The target was ferrous iron transport protein A from Ruminobacter.

Target sequence: MILKDMKVGQRGRIIKLHSEGTYNRRLCEMGFIPGTEFTVTHCAPLGSPMAIAVRGYEIIVGIDDARKVEVETI

Starting nanobody, numbered sequentially along the chain: QVQLVESGGGLVQAGGSLRLSCAASGRTSSITAFGWFRQAPGKEREIVGAIVLALDHAYYADSVRGRVTISRDYAQNTVYLQMNSLKPEDTAVYYCAAVSSSSSFNIDDPNDYDYWGQGTQVTVSS

Folding the sequences together gives this model.
Amino acid sequence: MILKDMKVGQRGRIIKLHSEGTYNRRLCEMGFIPGTEFTVTHCAPLGSPMAIAVRGYEIIVGIDDARKVEVETI
Amino acid sequence: QVQLVESGGGLVQAGGSLRLSCAASGRTSSITAFGWFRQAPGKEREIVGAIVLALDHAYYADSVRGRVTISRDYAQNTVYLQMNSLKPEDTAVYYCAAVSSSSSFNIDDPNDYDYWGQGTQVTVSS
Repeated sequence: MILKDMKVGQRGRIIKLHSEGTYNRRLCEMGFIPGTEFTVTHCAPLGSPMAIAVRGYEIIVGIDDARKVEVETI
Repeated sequence: QVQLVESGGGLVQAGGSLRLSCAASGRTSSITAFGWFRQAPGKEREIVGAIVLALDHAYYADSVRGRVTISRDYAQNTVYLQMNSLKPEDTAVYYCAAVSSSSSFNIDDPNDYDYWGQGTQVTVSS
């Protein structure tokens, strides 16, 4: 499934990033790497942006990134 | 483009309170988040707290948790940082910053913020 479709309070694990190049490196630096666990903490009423908690810090995820991150619920 | 102007800094005794203001002007409709950062002499700039507008959610650094509150005045495009129970280690230049992009960002990372104010000095005496 993709990150965009997750709900507040759900925990997930990153499976795969569906982006390339410098943009992909930026996502990796923020912790978007396979195996990383996270919790969806907030979601805007319109479905974007989302907030996720990763290892003690919080990332605000834009709509384009939320569509490109493949995840699994845990 | 966006311009940010901080105000409200000054000298305060330990245990006291201050409210900082950040007035935003220009293309403010593009702003997605505001952050408050501080930099003490000889230290790196660090997060104090941030508010993400579409989420109506405020984040606070552990070092100030319970002592600060971020609020905003939607009509004036102004963000406030209320600081209570101030300590000498809170002495720093305080900066307002804004994110004006729909890209993803790490709340704590100053490099992810697009616009910065000039800063306002807060000095807490013992």

None of these binders was made or tested; all structures and binding effects are predictions.

## Variant 1

V52W and L55F, both in CDR2, brought a large predicted loss in complex formation. In the starting design, the first baseline, binder V52 rested against target I60, and L55 against target H42, C43, A44 and P49. The variant could not be placed reliably on the target, so its contacts offered no explanation, though the bulky tryptophan may have crowded the site.

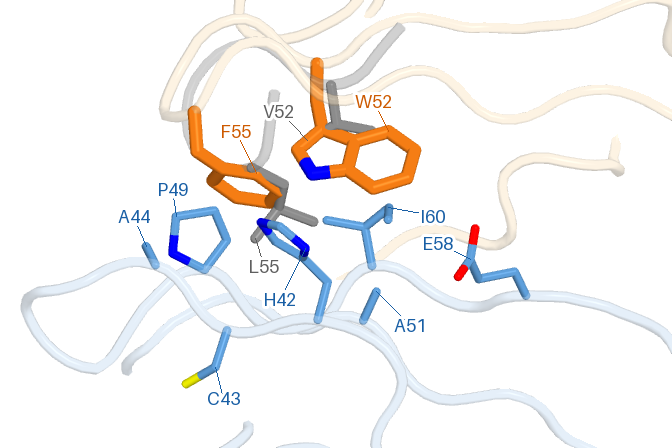
V52W and L55F near target H42, P49 and I60, with old side chains in gray, new ones in orange and target residues in blue. Dashes in these pictures mark polar contacts in a single prediction; the text follows the consensus of the predictions, so the two can differ.

## Variant 2

The predicted effect of H57Y and D112E on affinity was detrimental. In CDR2, tyrosine gave up the histidine's hydrogen bond to target H42 and formed one to target E58. In CDR3, the longer glutamate preserved the salt bridge to target R26. Either the changed partner or the longer reach could have been unfavorable, and neither substitution was kept.

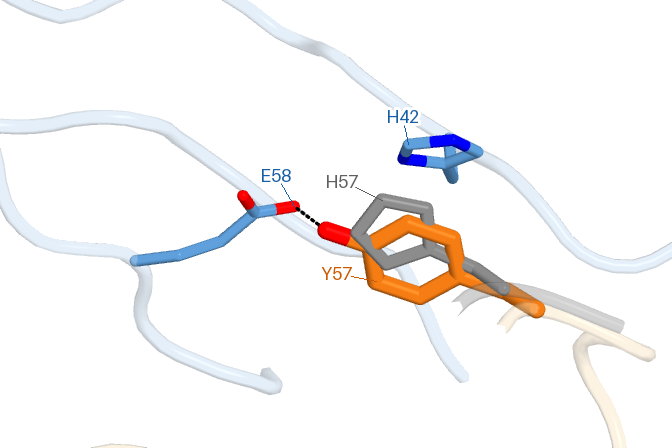
H57Y beside target H42 and E58.

## Variant 3

L55W and I107E greatly destabilized the modelled complex. Tryptophan extended the leucine's contacts to target M50 and A51. In CDR3, I107 had touched target E58 and I60 and formed a backbone-to-backbone hydrogen bond with E58. Glutamate lost that bond and brought two negative charges together, a plausible source of repulsion. The baseline stood.

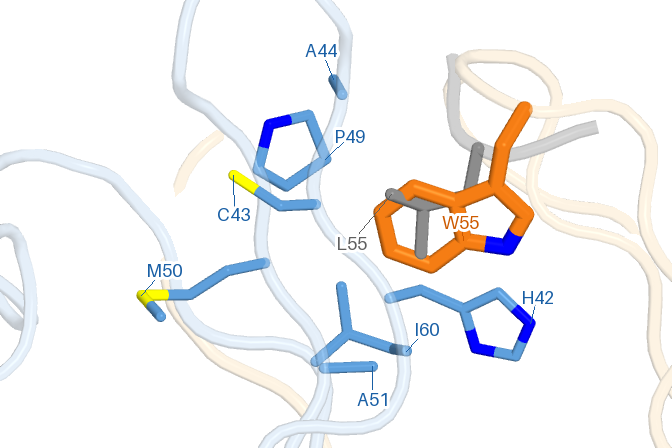
L55W among target H42, C43, A44, P49, M50 and A51.

## Variant 4

The H57T and F105Y variant was predicted to bind worse than the baseline. Threonine still touched target H42 but no longer hydrogen-bonded to it. At binder position 105, in CDR3, tyrosine retained both the packing and the backbone hydrogen bond with target I60, while its hydroxyl gained no partner. The lost bond was the visible cost, although either substitution could have contributed.

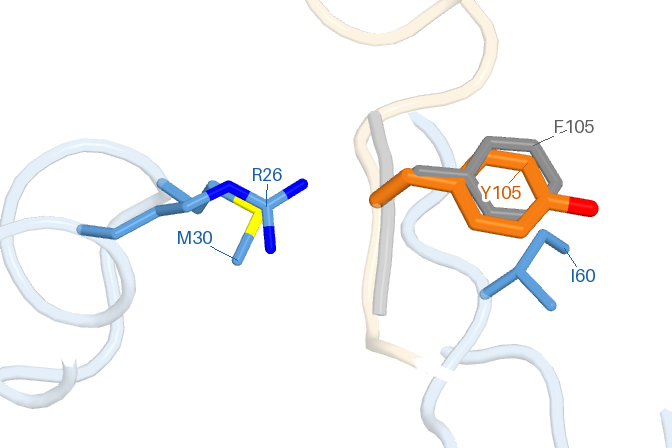
F105Y with target R26, M30 and I60.

## Variant 5

For L55F with I107G, the computed consequence for complex formation was a large loss. Phenylalanine added contacts with target M50 and A51. Glycine, however, only grazed target E58, losing the backbone bond and the contact with target I60. Without a side chain, this part of CDR3 was probably more flexible and less well anchored.

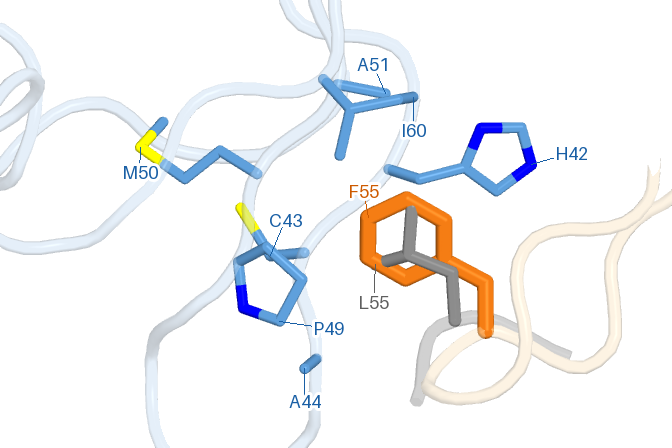
L55F against target H42, P49, M50 and A51.

## Variant 6

S104T and I107V had a beneficial effect on predicted affinity and together formed the new baseline. Threonine kept the serine's hydrogen bonds to target D65 and the G62 backbone, along with its contact with V61. It also reached target L27 and M30, and its backbone bonded to R26. Valine preserved the isoleucine's interactions, and binder D108 came into contact with target Y57.

Threonine's extra methyl group plausibly filled nonpolar space while its hydroxyl remained satisfied, but the valine may also have helped.

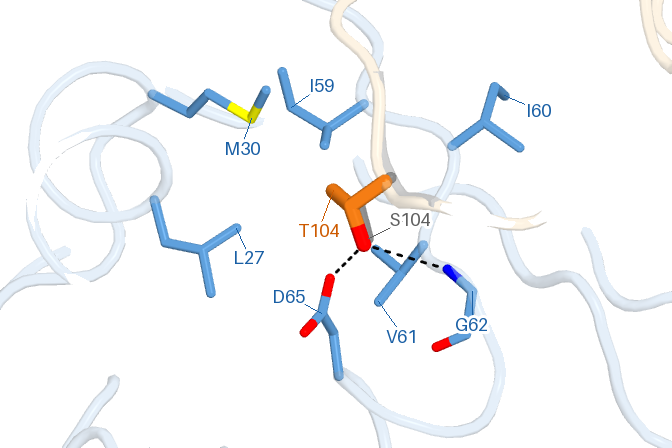
S104T surrounded by target L27, M30, V61, G62 and D65.

## Variant 7

S103D and F105M destabilized the predicted complex. Binder S103, in CDR3, had only brushed target I60 and G62. Aspartate gained a backbone hydrogen bond with G62 but sat near the similarly charged target D64. Methionine kept the phenylalanine's interactions with I60. Charge repulsion or the loss of the rigid ring may have outweighed the new bond.

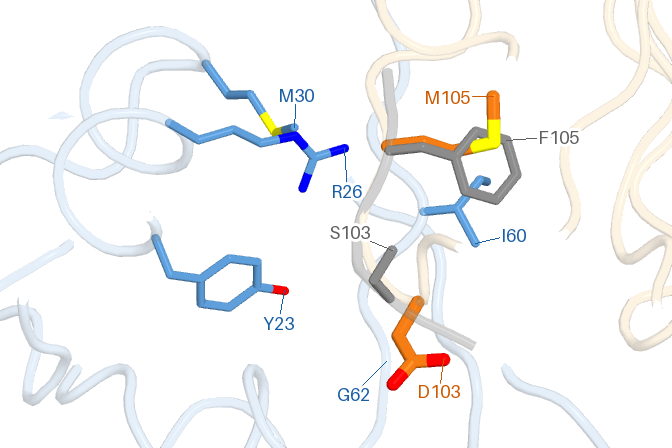
S103D and F105M near target Y23, R26, M30, I60 and G62.

## Variant 8

The L55F and S102L variant was expected to bind about as well as the baseline, and was not adopted. Phenylalanine again reached target M50 and A51. In CDR3, S102 had no persistent contact, and leucine merely skimmed target G62. Binder D108 lost touch with target Y57. Position 55 thus appeared to tolerate a ring, without evident reward for the broader contact.

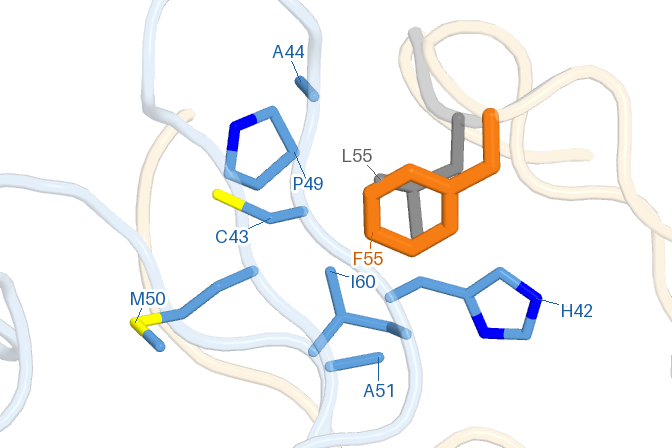
L55F alongside target H42, C43, A44, P49, M50 and A51.

## Variant 9

H57P and T104S produced a large loss in predicted complex formation. Serine kept the polar interactions at position 104 but lost the packing against target L27, M30 and V61, consistent with a useful role for the methyl group. Proline did not hydrogen-bond to target H42, and nearby binder Y59 lost both its own bond to H42 and its contact with target I60. Both loops may therefore have suffered.

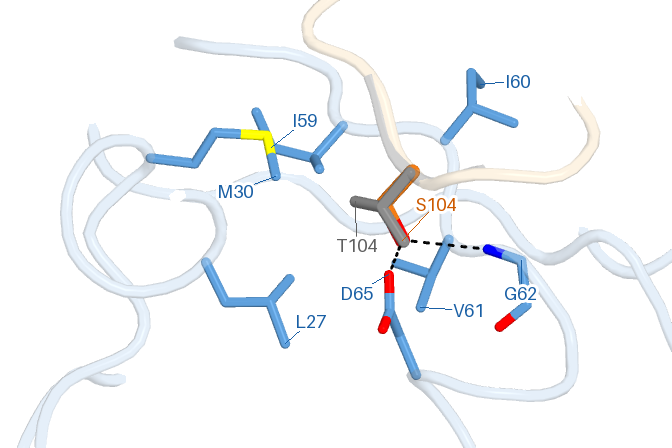
T104S with target L27, M30, V61, G62 and D65.

## Variant 10

The effect of L55F and V107F on computed affinity was strongly detrimental. Binder F55 spread across its usual patch and also met target I60. F107, by contrast, hardly reached target E58 and lost the valine's backbone bond and I60 contact. A ring at position 107 was probably too bulky to let the two backbones meet.

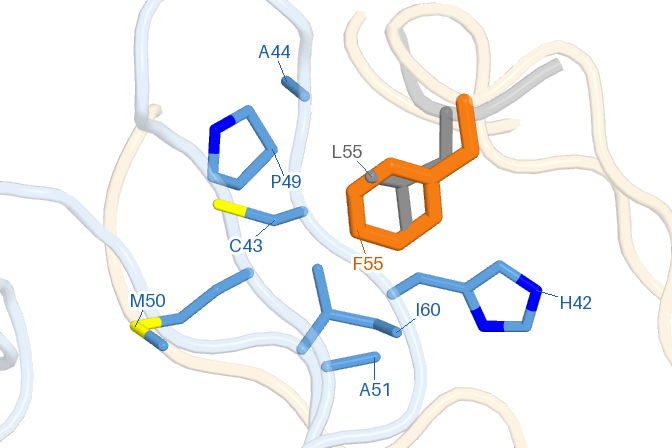
L55F near target H42, P49, M50, A51 and I60.

## Variant 11

Y59T and N106Y severely destabilized the modelled complex. Binder Y59, in CDR2, had hydrogen-bonded to target H42 and lain against H42, E58 and I60; threonine retained only a glancing contact with E58. In CDR3, N106 had touched target I59, and tyrosine added target M30 and Y57, including a bond to the M30 backbone. These additions either failed to offset the loss in CDR2 or carried a cost of their own.

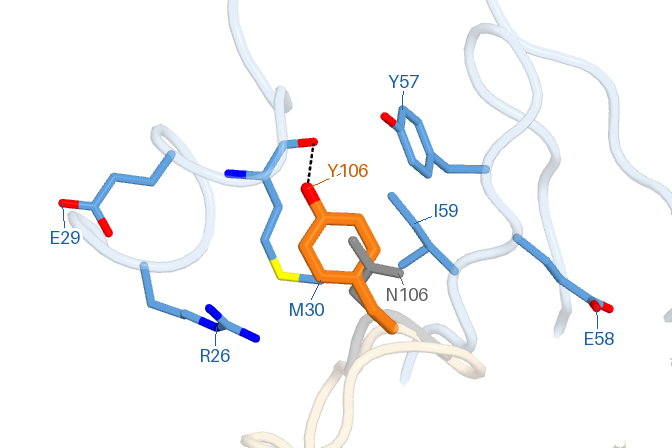
N106Y beside target M30, Y57 and I59.

## Variant 12

The Y59R and F105I variant was predicted to bind far worse. Arginine stayed against target E58 and bonded to the backbone of target G56, but left H42 and I60. Isoleucine kept the phenylalanine's interactions with target I60, and binder H57 gained a bond to target E58. The new polar contacts apparently could not make up for removing two aromatic side chains.

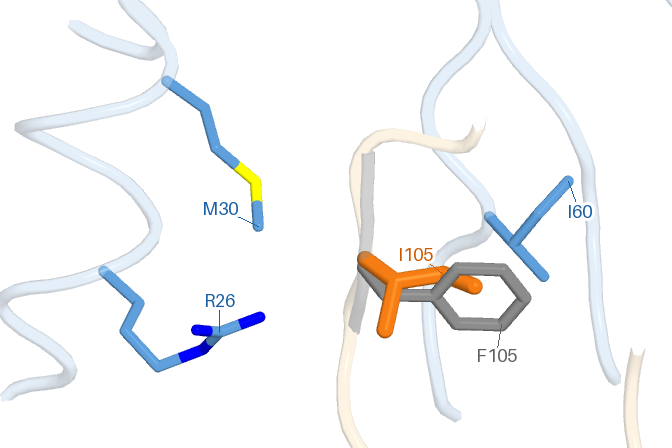
F105I with target R26, M30 and I60.

## Variant 13

S102Q and F105I led to a predicted loss in complex formation. Glutamine made only a faint contact with target G62, where serine had made no lasting one, and isoleucine again retained the backbone bond and packing with target I60. The contacts did not explain the result, although a branched side chain may have fitted position 105 less well than a flat ring.

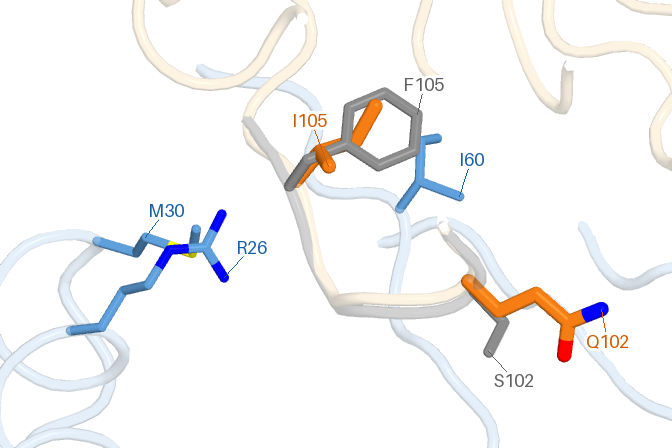
S102Q and F105I shown with target R26, M30 and I60.

## Variant 14

S103Q and T104I were highly detrimental to predicted affinity. Glutamine gained a backbone bond with target G62. Isoleucine widened the nonpolar contact to include target Y23, F32 and I59, but lost the threonine's hydrogen bonds to G62 and D65. Covering polar groups without supplying a partner is generally costly, which suggested that position 104 needed its hydroxyl more than extra bulk.

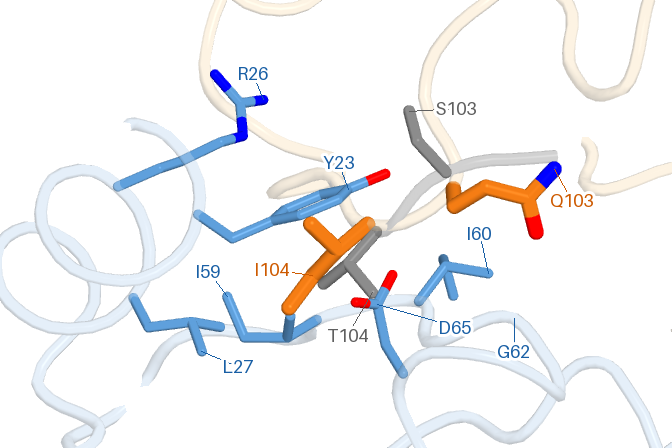
S103Q and T104I among target Y23, L27, I59, G62 and D65.

## Variant 15

F105L and V107Y greatly destabilized the computed complex. Leucine maintained the interactions with target I60. Tyrosine leaned on target E58 but lost the valine's backbone bond and its contact with I60. Although the leucine could have shared the blame, the pattern resembled that of V107F and again pointed to limited room at position 107.

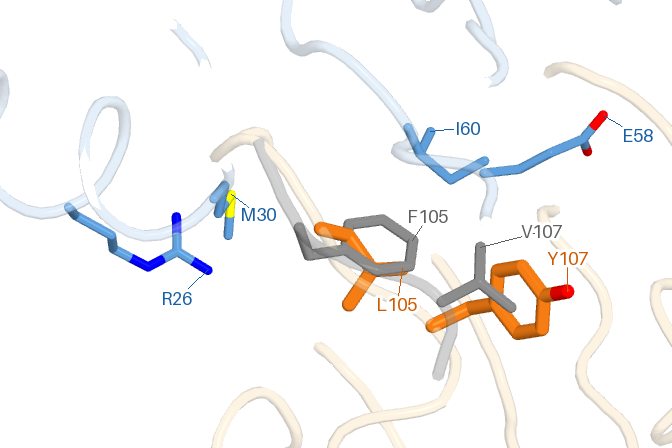
F105L and V107Y near target R26, M30, E58 and I60.

## Variant 16

The Y59L and D112T variant was expected to bind much worse. Leucine retained only the tyrosine's contact with target E58, and neutral threonine abolished the salt bridge to target R26. Elsewhere, binder T104 lost contact with target L27, and binder D108 with target Y57. Both substitutions removed interactions, so their costs could not be separated. The baseline still carried only S104T and I107V.

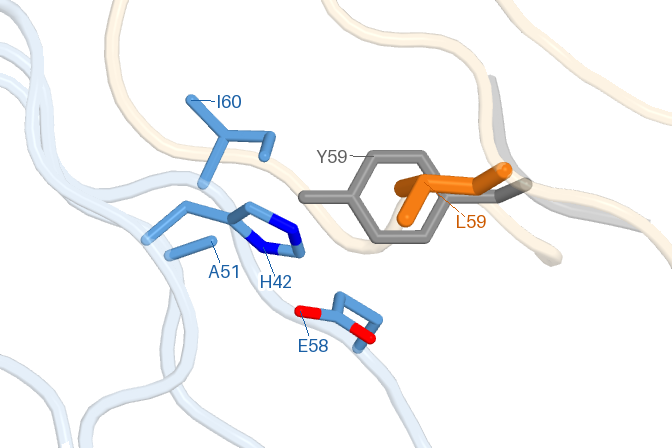
Y59L beside target H42, A51, E58 and I60.

## Variant 17

L53P and N106R yielded a predicted gain in complex formation, and both joined the baseline. Neither leucine nor proline at CDR2 position 53 held a lasting target contact. Arginine lay against target Y57, whereas asparagine had touched target I59.

The surrounding contacts also shifted. Binder L55 reached target M50, and binder H57 gained packing and a hydrogen bond with target E58. Binder Y59 gave up its bond to target H42 and its contact with I60, while binder D108 left target Y57. Proline restricts the backbone and may have settled CDR2 into a favorable shape, while arginine is well suited to lying against an aromatic ring. Neither effect was isolated.

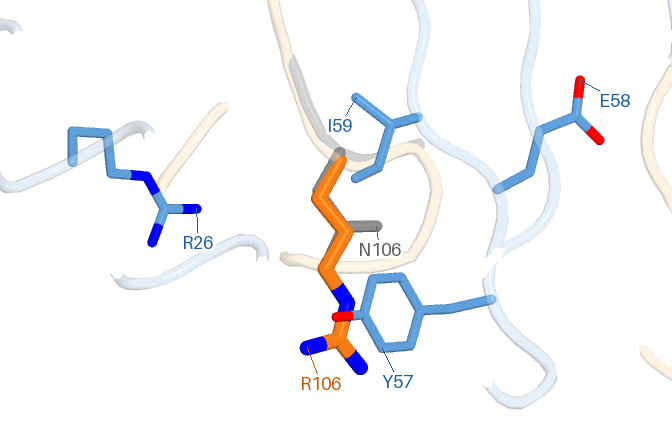
N106R with target R26, Y57, E58 and I59.

## Variant 18

The predicted effect of T104N and R106Y on affinity was strongly detrimental, and both were discarded. Asparagine kept the hydrogen bonds to target G62 and D65 but lost contact with V61, perhaps because its amide suited the partly nonpolar site poorly. Tyrosine added target M30 and I59 to the Y57 contact. Meanwhile, binder L55 lost target M50 and binder H57 lost target E58, suggesting that the changes in CDR3 had disturbed the fit of CDR2.

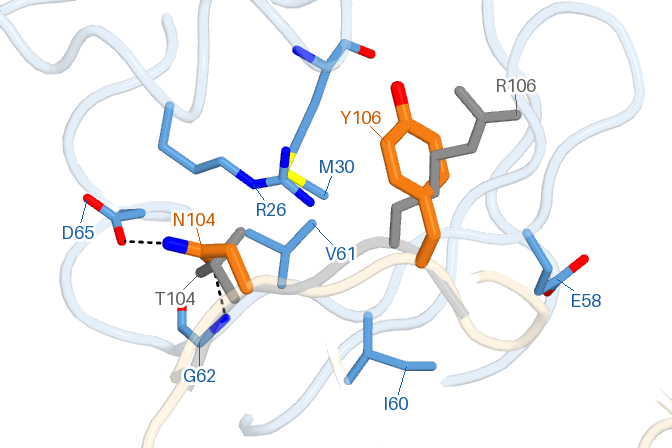
T104N and R106Y near target M30, V61, G62 and D65.

## The final design

The best design was variant 17, carrying L53P, S104T, N106R and I107V. It was predicted to bind far better than the starting nanobody, and its interface was modelled with confidence.

Final sequence: QVQLVESGGGLVQAGGSLRLSCAASGRTSSITAFGWFRQAPGKEREIVGAIVPALDHAYYADSVRGRVTISRDYAQNTVYLQMNSLKPEDTAVYYCAAVSSSSTFRVDDPNDYDYWGQGTQVTVSS

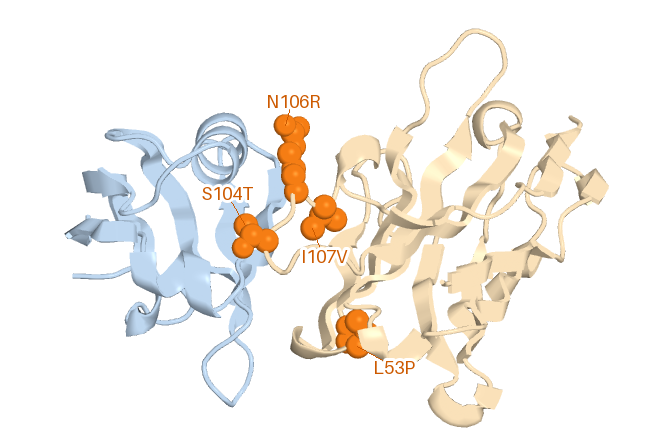
The whole final complex, with the target in pale blue, the binder in pale orange and the side chains that differ from the start as orange spheres.

## What the predictions favored

The predictions favored a CDR3 running along the target's strand, with the backbones of binder S103, F105 and V107 bonded to target G62, I60 and E58, respectively. Threonine appeared best suited to position 104, offering a hydroxyl to target G62 and D65 and a nonpolar surface to L27, M30 and V61. The preferred designs had phenylalanine at 105 and a compact, branched aliphatic side chain at 107. The best also placed R106 against target Y57, while its acidic D109 and D112 formed salt bridges with target R26.

In CDR2, the favored arrangement set small nonpolar V52 and A54 against target I60 and P49, with leucine sufficient at 55 and proline at 53 as a possible indirect support. Binder H57 hydrogen-bonded to target H42 and E58, and the aromatic binder Y59 rested against E58.

Because substitutions came in pairs, the warnings for single positions remain inferences. The predictions disfavored variants with glycine or an aromatic ring at binder position 107, acidic side chains near target E58 or D64, no hydroxyl at 104, or replacements of binder H57, Y59, F105 or D112. Broader contact alone was a poor guide: the favored designs added packing while keeping the backbone pairing intact.